Scientist: The target is the FeoC-like transcriptional regulator from Kushneria: MQSLDSLELAILTRLLNTGRHQRVYVKAIEFGVPDVEFTRAIRYLYKRGLIDAIWQEKATCRPLCRLFRRPCFDCCCGRITEHGLNVVMAG

The starting antibody Fv, numbered sequentially along each chain, is: VH: QVQLVQSGAEVKKPGSSVKVSCKASGYTFTSYYISWVRQAPGQGLEYLGYIIPGDGDPNYNDKFKGRVTITADKSTSTAYMELSSLRSEDTAVYYCARWHQGLLGPNNFVWGQGTMVTVSS VL: DVVMTQSPLSLPVTLGQPASISCRSSQSQDAEYLSLFLYWFQQRPGQSPRRLIYKASKRDSGVPDRFSGSGSGTDFTLKISRVEAEDVGVYYCMQYLYGRATFGQGTKLEIK

This is the structural model for those sequences.
Amino acid sequence: MQSLDSLELAILTRLLNTGRHQRVYVKAIEFGVPDVEFTRAIRYLYKRGLIDAIWQEKATCRPLCRLFRRPCFDCCCGRITEHGLNVVMAG
Amino acid sequence: QVQLVQSGAEVKKPGSSVKVSCKASGYTFTSYYISWVRQAPGQGLEYLGYIIPGDGDPNYNDKFKGRVTITADKSTSTAYMELSSLRSEDTAVYYCARWHQGLLGPNNFVWGQGTMVTVSS
Amino acid sequence: DVVMTQSPLSLPVTLGQPASISCRSSQSQDAEYLSLFLYWFQQRPGQSPRRLIYKASKRDSGVPDRFSGSGSGTDFTLKISRVEAEDVGVYYCMQYLYGRATFGQGTKLEIK
């Protein structure tokens, strides 16, 4: 099992608390991190299948998601997946 | 040294409002939530809500929605809780508390010293 | 609405003897991971509360190892292996779920 860093676990735990059954809005500022760190963590969790998330690149803040990959975004709508739950519970 | 220092005791009349301050020091103010909890004399703890400083979007216990307002001022590292339409049952010690955002890691659940608010005619 | 039920509400204990406090959550849905969001607080007389336990079983920094937490599902327990005079106070369990904190009624621990 690949270990998660503290930000990645914080995001999963936050989503488990309120975003298990539907996507919820989360912002980088909730975690006290720069947008680049939030972006990295969300993309990593998404690529690993630990979250199901939608985001828009910072330049447009539009409701559309997954159209283009940009360096940063400051928020997303996400939920934890079953795989993400199993990782948090094992950890 | 992490500290939360609250404003002094208040005596209020029913129907008025009170605003309690909570000044944080010894840490990065925007890295932690500030929560508000009260305790009526001889009673247990009751949660009011929280704010993420800098974000400005507070979250409230539904029981207090419409009466409680939680705010934060980043420039002074101070959080505020205002309770309106006061009643005698709002007499309590009001605490602010800070906690870590992550899995609520091993560090740093710190409480203020409390602010006594007395509501009496 | 979630209710956290503590037992007992009053706990007189002889110095040096063990103490046990139980806490039950009314939250049945998603109960398999409630332990991640289950906390214990201590409030000494005249003082602000202090967190003792997080994630149902993890001791906070500076908490003596005579305190231990356990439990799963909706049932949780705080144990003190040997009660000391400084342990006098009120103990609260708390669940933080769906963006809300809910405290138990509190258990007043006293020395006989």

Colleague: All structures and binding effects here are model predictions, so experiments might show something different.

Scientist: The first trial is VL p.Tyr98Ile, in CDR-L3, where the tyrosine's backbone hydrogen-bonds to target Asn17. What happens?

Colleague: Predicted binding is far weaker, and the variant cannot be placed reliably on the target. A beta-branched residue may distort the backbone that meets Asn17.

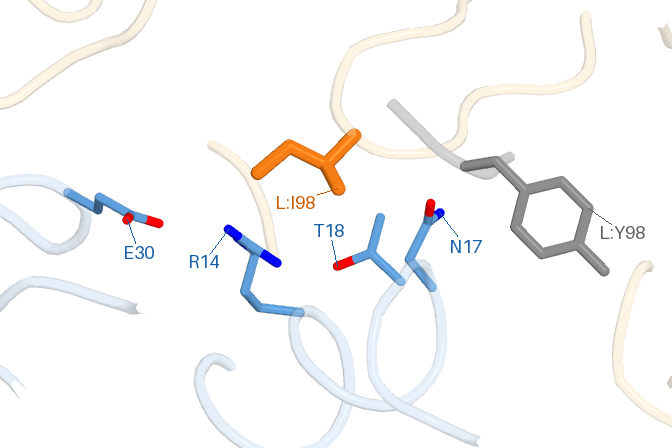
VL p.Tyr98Ile overlaid on the parent pose, with the old side chain gray, the new one orange, and target Arg14, Asn17, Thr18 and Glu30 blue. Each close-up shows one of several predicted models, with close polar atoms joined by dashes; only those that persist from model to model count as bonds in the text.

Scientist: What about VL p.Phe37Leu? That CDR-L1 ring rests against target Thr13 and Leu16.

Colleague: It comes out far behind in the prediction, with no dependable binding geometry. Leucine is still hydrophobic, but probably cannot cover this helix surface as the broad ring does.

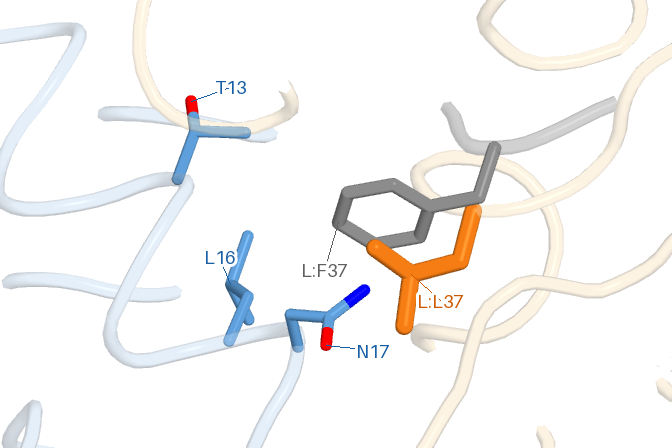
VL p.Phe37Leu with target Thr13, Leu16 and Asn17.

Scientist: And VL p.Tyr33Glu, where the tyrosine lies against target Leu16, Arg20, Leu85 and Met89?

Colleague: That is a much poorer predicted binder, and its placement is uncertain too. Despite the nearby arginine, the patch is largely nonpolar and likely disfavors a smaller, acidic side chain.

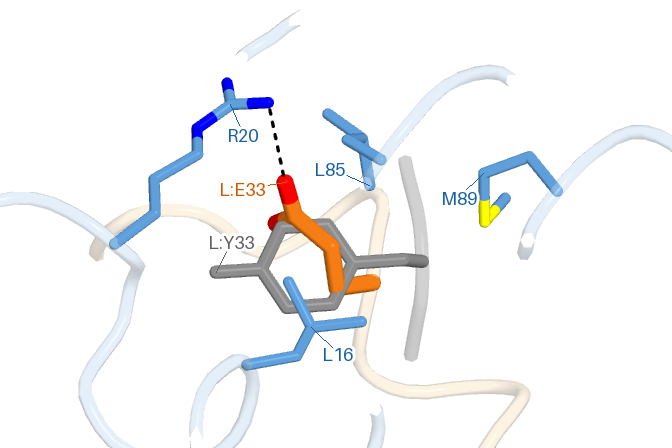
VL p.Tyr33Glu with target Leu16, Arg20, Leu85 and Met89.

Scientist: In CDR-H3, VH p.Gly102Tyr replaces a glycine that only grazes target Ala10. How does it fare?

Colleague: It is predicted to bind far more tightly and becomes the parent sequence. The tyrosine lies along target Ala10, Thr13, Arg14 and Asn17, apparently covering helix surface that glycine leaves bare. VH Tyr33 and His100 also gain hydrogen bonds to the backbone of target Glu30, while VL Leu97 loses contact with target Asn17.

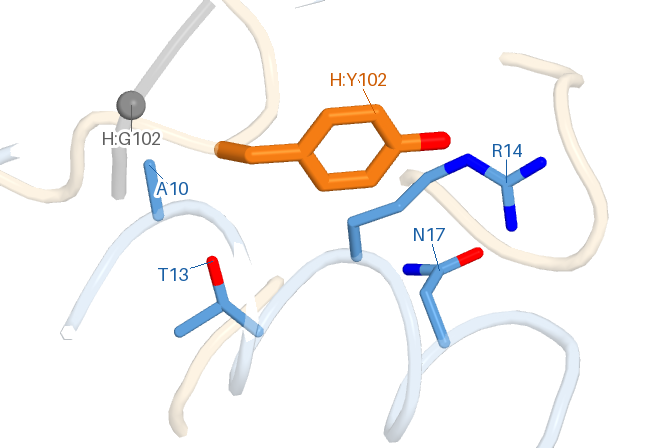
VH p.Gly102Tyr with target Ala10, Thr13, Arg14 and Asn17.

Scientist: Next is VL p.Phe37Thr/p.Tyr98Pro. The phenylalanine now touches target Thr13, Leu16 and Asn17, and the tyrosine's backbone bonds to that asparagine.

Colleague: The pair falls far behind the parent sequence in the prediction, and no reliable complex emerges. Threonine may give up packing, while proline restricts the backbone and lacks an amide hydrogen. Either could be responsible.

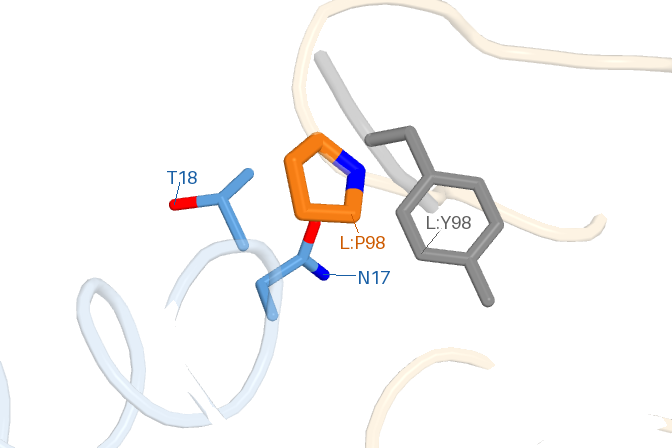
VL p.Tyr98Pro overlaid on the parent pose, with target Asn17 and Thr18.

Scientist: How about VL p.Glu32Pro/p.Tyr33Val? The glutamate sits near the similarly charged target Glu82, and the tyrosine still covers target Leu16, Arg20, Leu85 and Met89.

Colleague: Predicted binding is weaker. Valine reaches only target Met89, which the proline just brushes, and VH Ile52 loses contact with target Glu30. Lost packing may outweigh any relief of charge repulsion, though the two mutations cannot be separated.

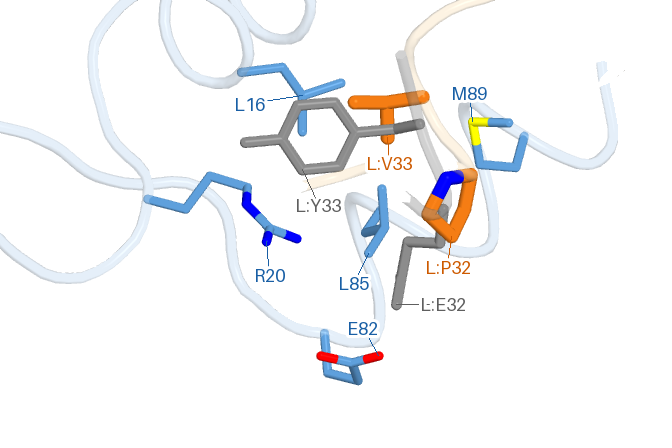
VL p.Glu32Pro/p.Tyr33Val with target Leu16, Arg20, Glu82, Leu85 and Met89.

Scientist: VH p.Leu104Thr changes a CDR-H3 leucine that leans on target Thr13. What follows?

Colleague: The variant is predicted to bind more weakly. Threonine makes no lasting contact with the target, probably because it is too short to reach the helix.

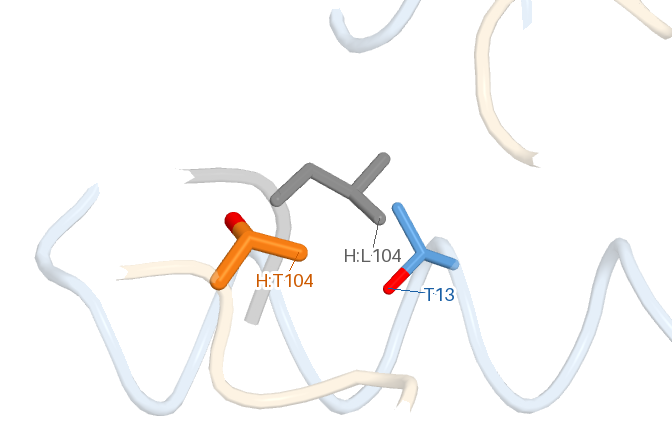
VH p.Leu104Thr with target Thr13.

Scientist: And VL p.Asp30Glu? The aspartate touches and hydrogen-bonds to target His21.

Colleague: Predicted binding is about the same, so the parent sequence stays. Glutamate gives up that interaction and only skims target Gly19, suggesting that the bond to this target loop contributes little.

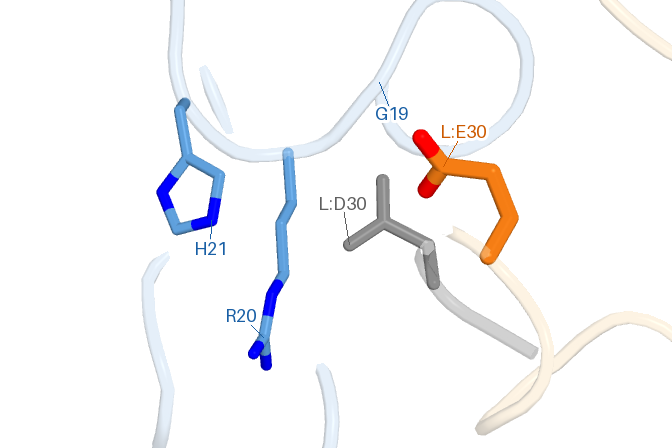
VL p.Asp30Glu with target Gly19, Arg20 and His21.

Scientist: What does VH p.Leu103Tyr do? The leucine makes only glancing contact with target Ser6 and Ala10.

Colleague: It comes out ahead in the prediction and joins VH Tyr102 in the parent sequence. The new tyrosine fits against target Ser6, Leu7, Ala10 and Phe31, and hydrogen-bonds to the backbone of Phe31. Its longer, hydroxyl-tipped side chain seems suited to bridging these two helical segments.

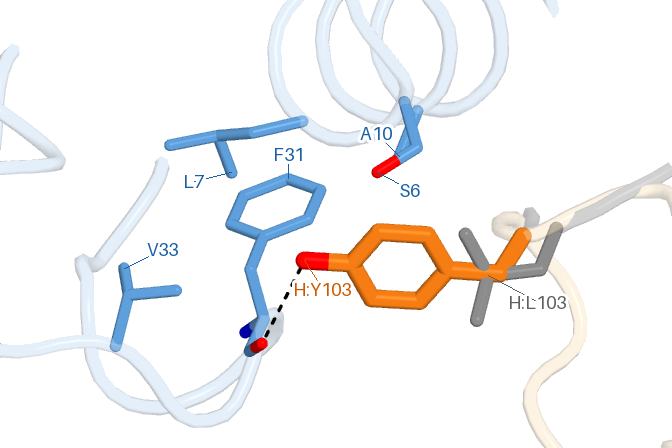
VH p.Leu103Tyr with target Ser6, Leu7, Ala10, Phe31 and Val33.

Scientist: Consider VH p.Ser31Asp/VL p.Tyr33Trp. The CDR-H1 serine grazes target Gly32, and the tyrosine contacts target Leu16, Arg20, Leu85 and Met89.

Colleague: The prediction is roughly level, and neither mutation is kept. Aspartate still grazes target Gly32, while tryptophan covers target Leu16, Asn17 and Leu85. VH Tyr102 trades packing against target Thr13 for a backbone hydrogen bond, VL Tyr98 picks up target Thr18, and VL Asp30 loses its bond to target His21. One large ring plausibly substitutes for another, although offsetting effects are possible.

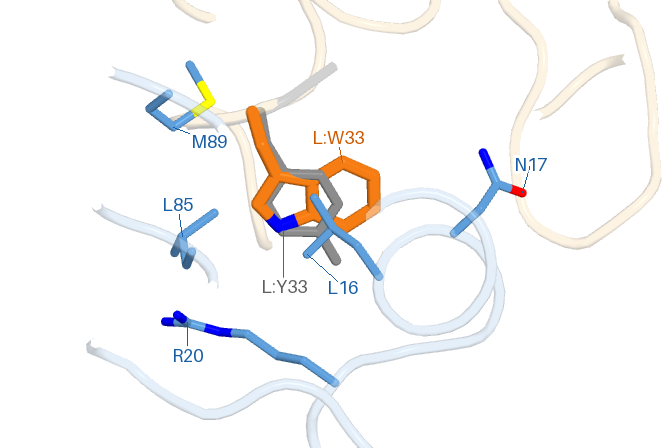
VL p.Tyr33Trp with target Leu16, Asn17, Arg20, Leu85 and Met89.

Scientist: In CDR-L3, what about VL p.Tyr96Arg? This tyrosine's backbone hydrogen-bonds to target Asn17.

Colleague: It is a far poorer predicted binder. Arginine hardly meets target Asn17, although the backbone of VL Gly99 gains a bond there. VH Tyr33 loses its packing and hydrogen bond with target Glu30, and target Phe31 contacts VH Tyr102 in place of VH His100. These shifts suggest that VL Tyr96 helps position loops in both chains.

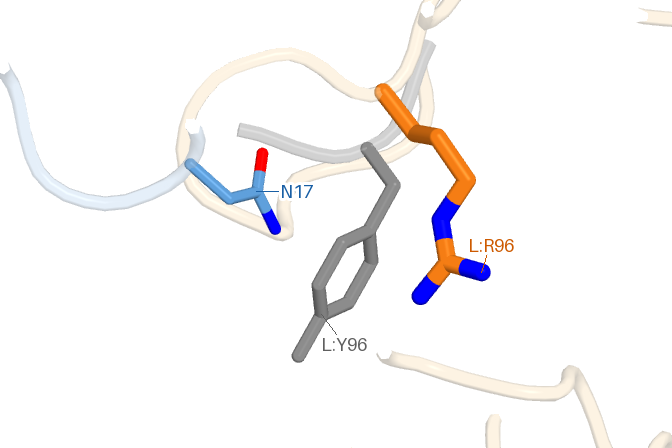
VL p.Tyr96Arg with target Asn17.

Scientist: Then comes VH p.His100Asn/p.Tyr102His. His100 bonds to the backbone of target Glu30 and touches target Phe31, while the tyrosine spans target Ala10, Thr13, Arg14 and Asn17.

Colleague: Together they make predicted binding much weaker. The asparagine has no persistent target contact, and the new histidine meets target Ala10, Arg14 and Phe31. VH Tyr103 loses target Leu7. VL Phe37 and Tyr96 gain packing against target Leu16 and Asn17, respectively, and VL Lys55 bonds to the backbone of target Gly91. Those gains apparently cannot make up for a looser CDR-H3 fit, but neither mutation can be blamed alone.

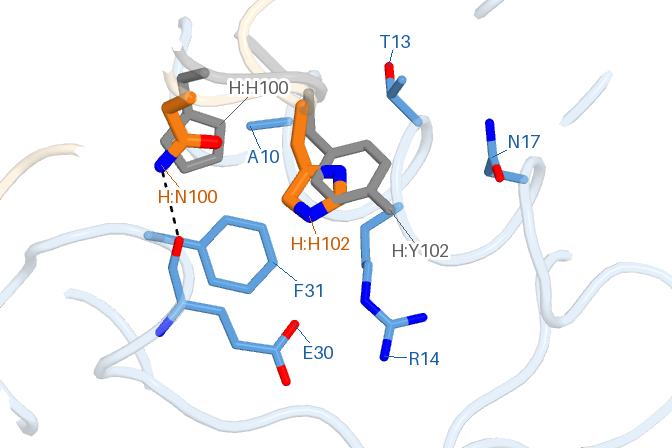
VH p.His100Asn/p.Tyr102His with target Ala10, Thr13, Arg14, Asn17, Glu30 and Phe31.

Scientist: How does VH p.Thr30Phe compare? The CDR-H1 threonine just brushes target Gly32.

Colleague: Predicted binding is essentially unchanged, and the mutation is not carried forward. The ring finds no stable partner on the target, so bulk at this edge seems to add little.

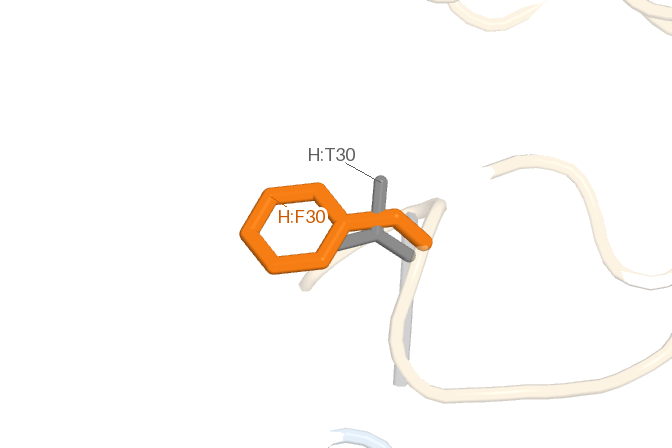
VH p.Thr30Phe, with no target residue near enough to show.

Scientist: And VL p.Tyr33Arg, replacing the ring against target Leu16, Arg20, Leu85 and Met89?

Colleague: It comes out about even in the prediction, so tyrosine stays. Arginine rests against target Leu16 and hydrogen-bonds to the backbones of target Leu16 and Asn17. VL Tyr98 gains contact with target Thr18, while VH Asp55 loses a salt bridge to target Lys27. Arginine's long stem and new bonds may compensate for the missing ring.

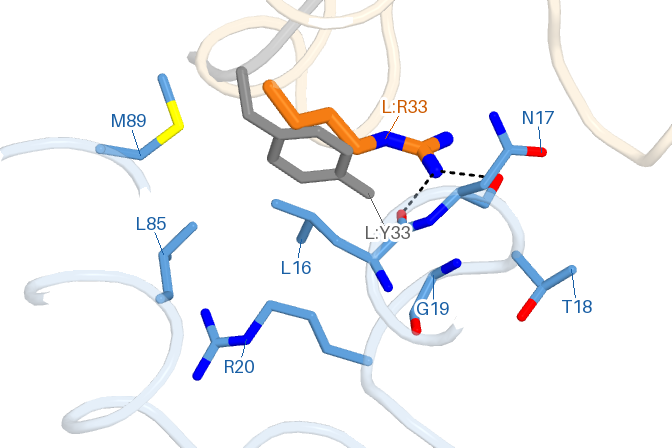
VL p.Tyr33Arg with target Leu16, Asn17, Thr18, Gly19, Arg20, Leu85 and Met89.

Scientist: What about VH p.Pro58Thr/p.Gln101Pro? The CDR-H2 proline has no consistent target contact, and the CDR-H3 glutamine only skims target Thr13.

Colleague: Predicted binding is stronger, and both mutations enter the parent sequence. Neither new residue holds a contact with the target. The backbone of VL Gly99 gains a hydrogen bond to target Asn17, while VH Tyr33 loses its bond to target Glu30. These contacts do not explain the result. Proline might steady CDR-H3, but either mutation could contribute.

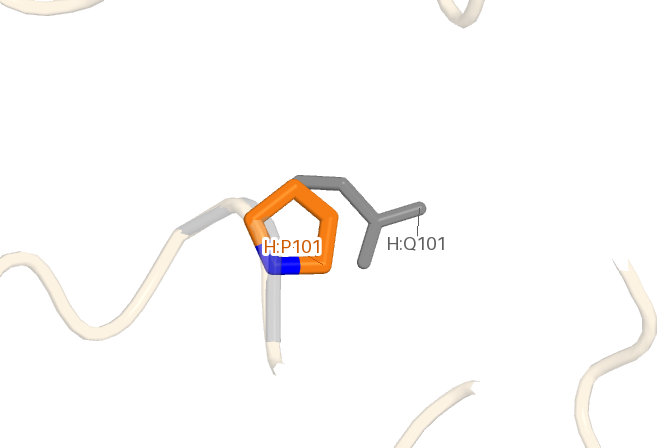
VH p.Gln101Pro, with no target residue near enough to show.

Scientist: Which design ranks highest overall?

Colleague: The one carrying VH p.Pro58Thr/p.Gln101Pro/p.Gly102Tyr/p.Leu103Tyr. It has a confidently modelled interface and is predicted to bind far more tightly than the start: VH: QVQLVQSGAEVKKPGSSVKVSCKASGYTFTSYYISWVRQAPGQGLEYLGYIIPGDGDTNYNDKFKGRVTITADKSTSTAYMELSSLRSEDTAVYYCARWHPYYLGPNNFVWGQGTMVTVSS VL: DVVMTQSPLSLPVTLGQPASISCRSSQSQDAEYLSLFLYWFQQRPGQSPRRLIYKASKRDSGVPDRFSGSGSGTDFTLKISRVEAEDVGVYYCMQYLYGRATFGQGTKLEIK

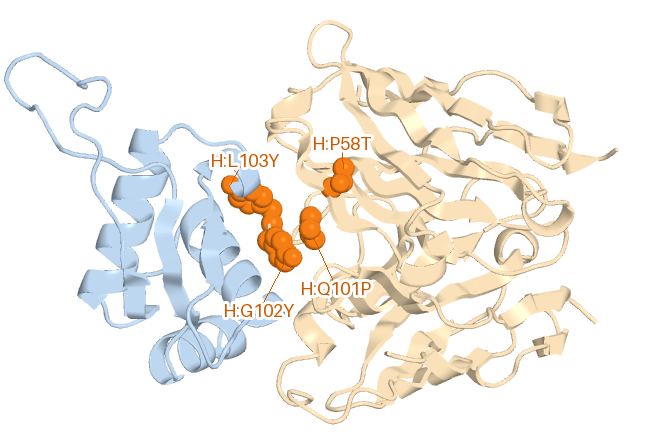
The final complex, with the target pale blue, the binder pale orange and side chains that differ from the start as orange spheres.

Scientist: So what does this target want from a binder?

Colleague: The predictions favor large CDR-H3 side chains against its helices: VH Tyr102 along target Ala10, Arg14 and Asn17, VH Tyr103 between target Leu7 and Phe31, and VH Leu104 on target Thr13. In the best model, VH His100 also bonds to the backbone of target Glu30, and VH Asp55 and Asp57 pair with target Lys27.

In VL, they favor aromatic Phe37 and a long or bulky residue at position 33 that reaches target Leu16. Tyrosine and arginine both serve there, as apparently does tryptophan. They also favor keeping VL Tyr96 and Tyr98, whose backbones join that of VL Gly99 in bonding to target Asn17.

The mutations at VH 30 and VL 30 make little predicted difference. The predictions argue against a small or acidic residue at VL 33, shrinking the side chains that cover the helices, and disturbing CDR-L3 around target Asn17.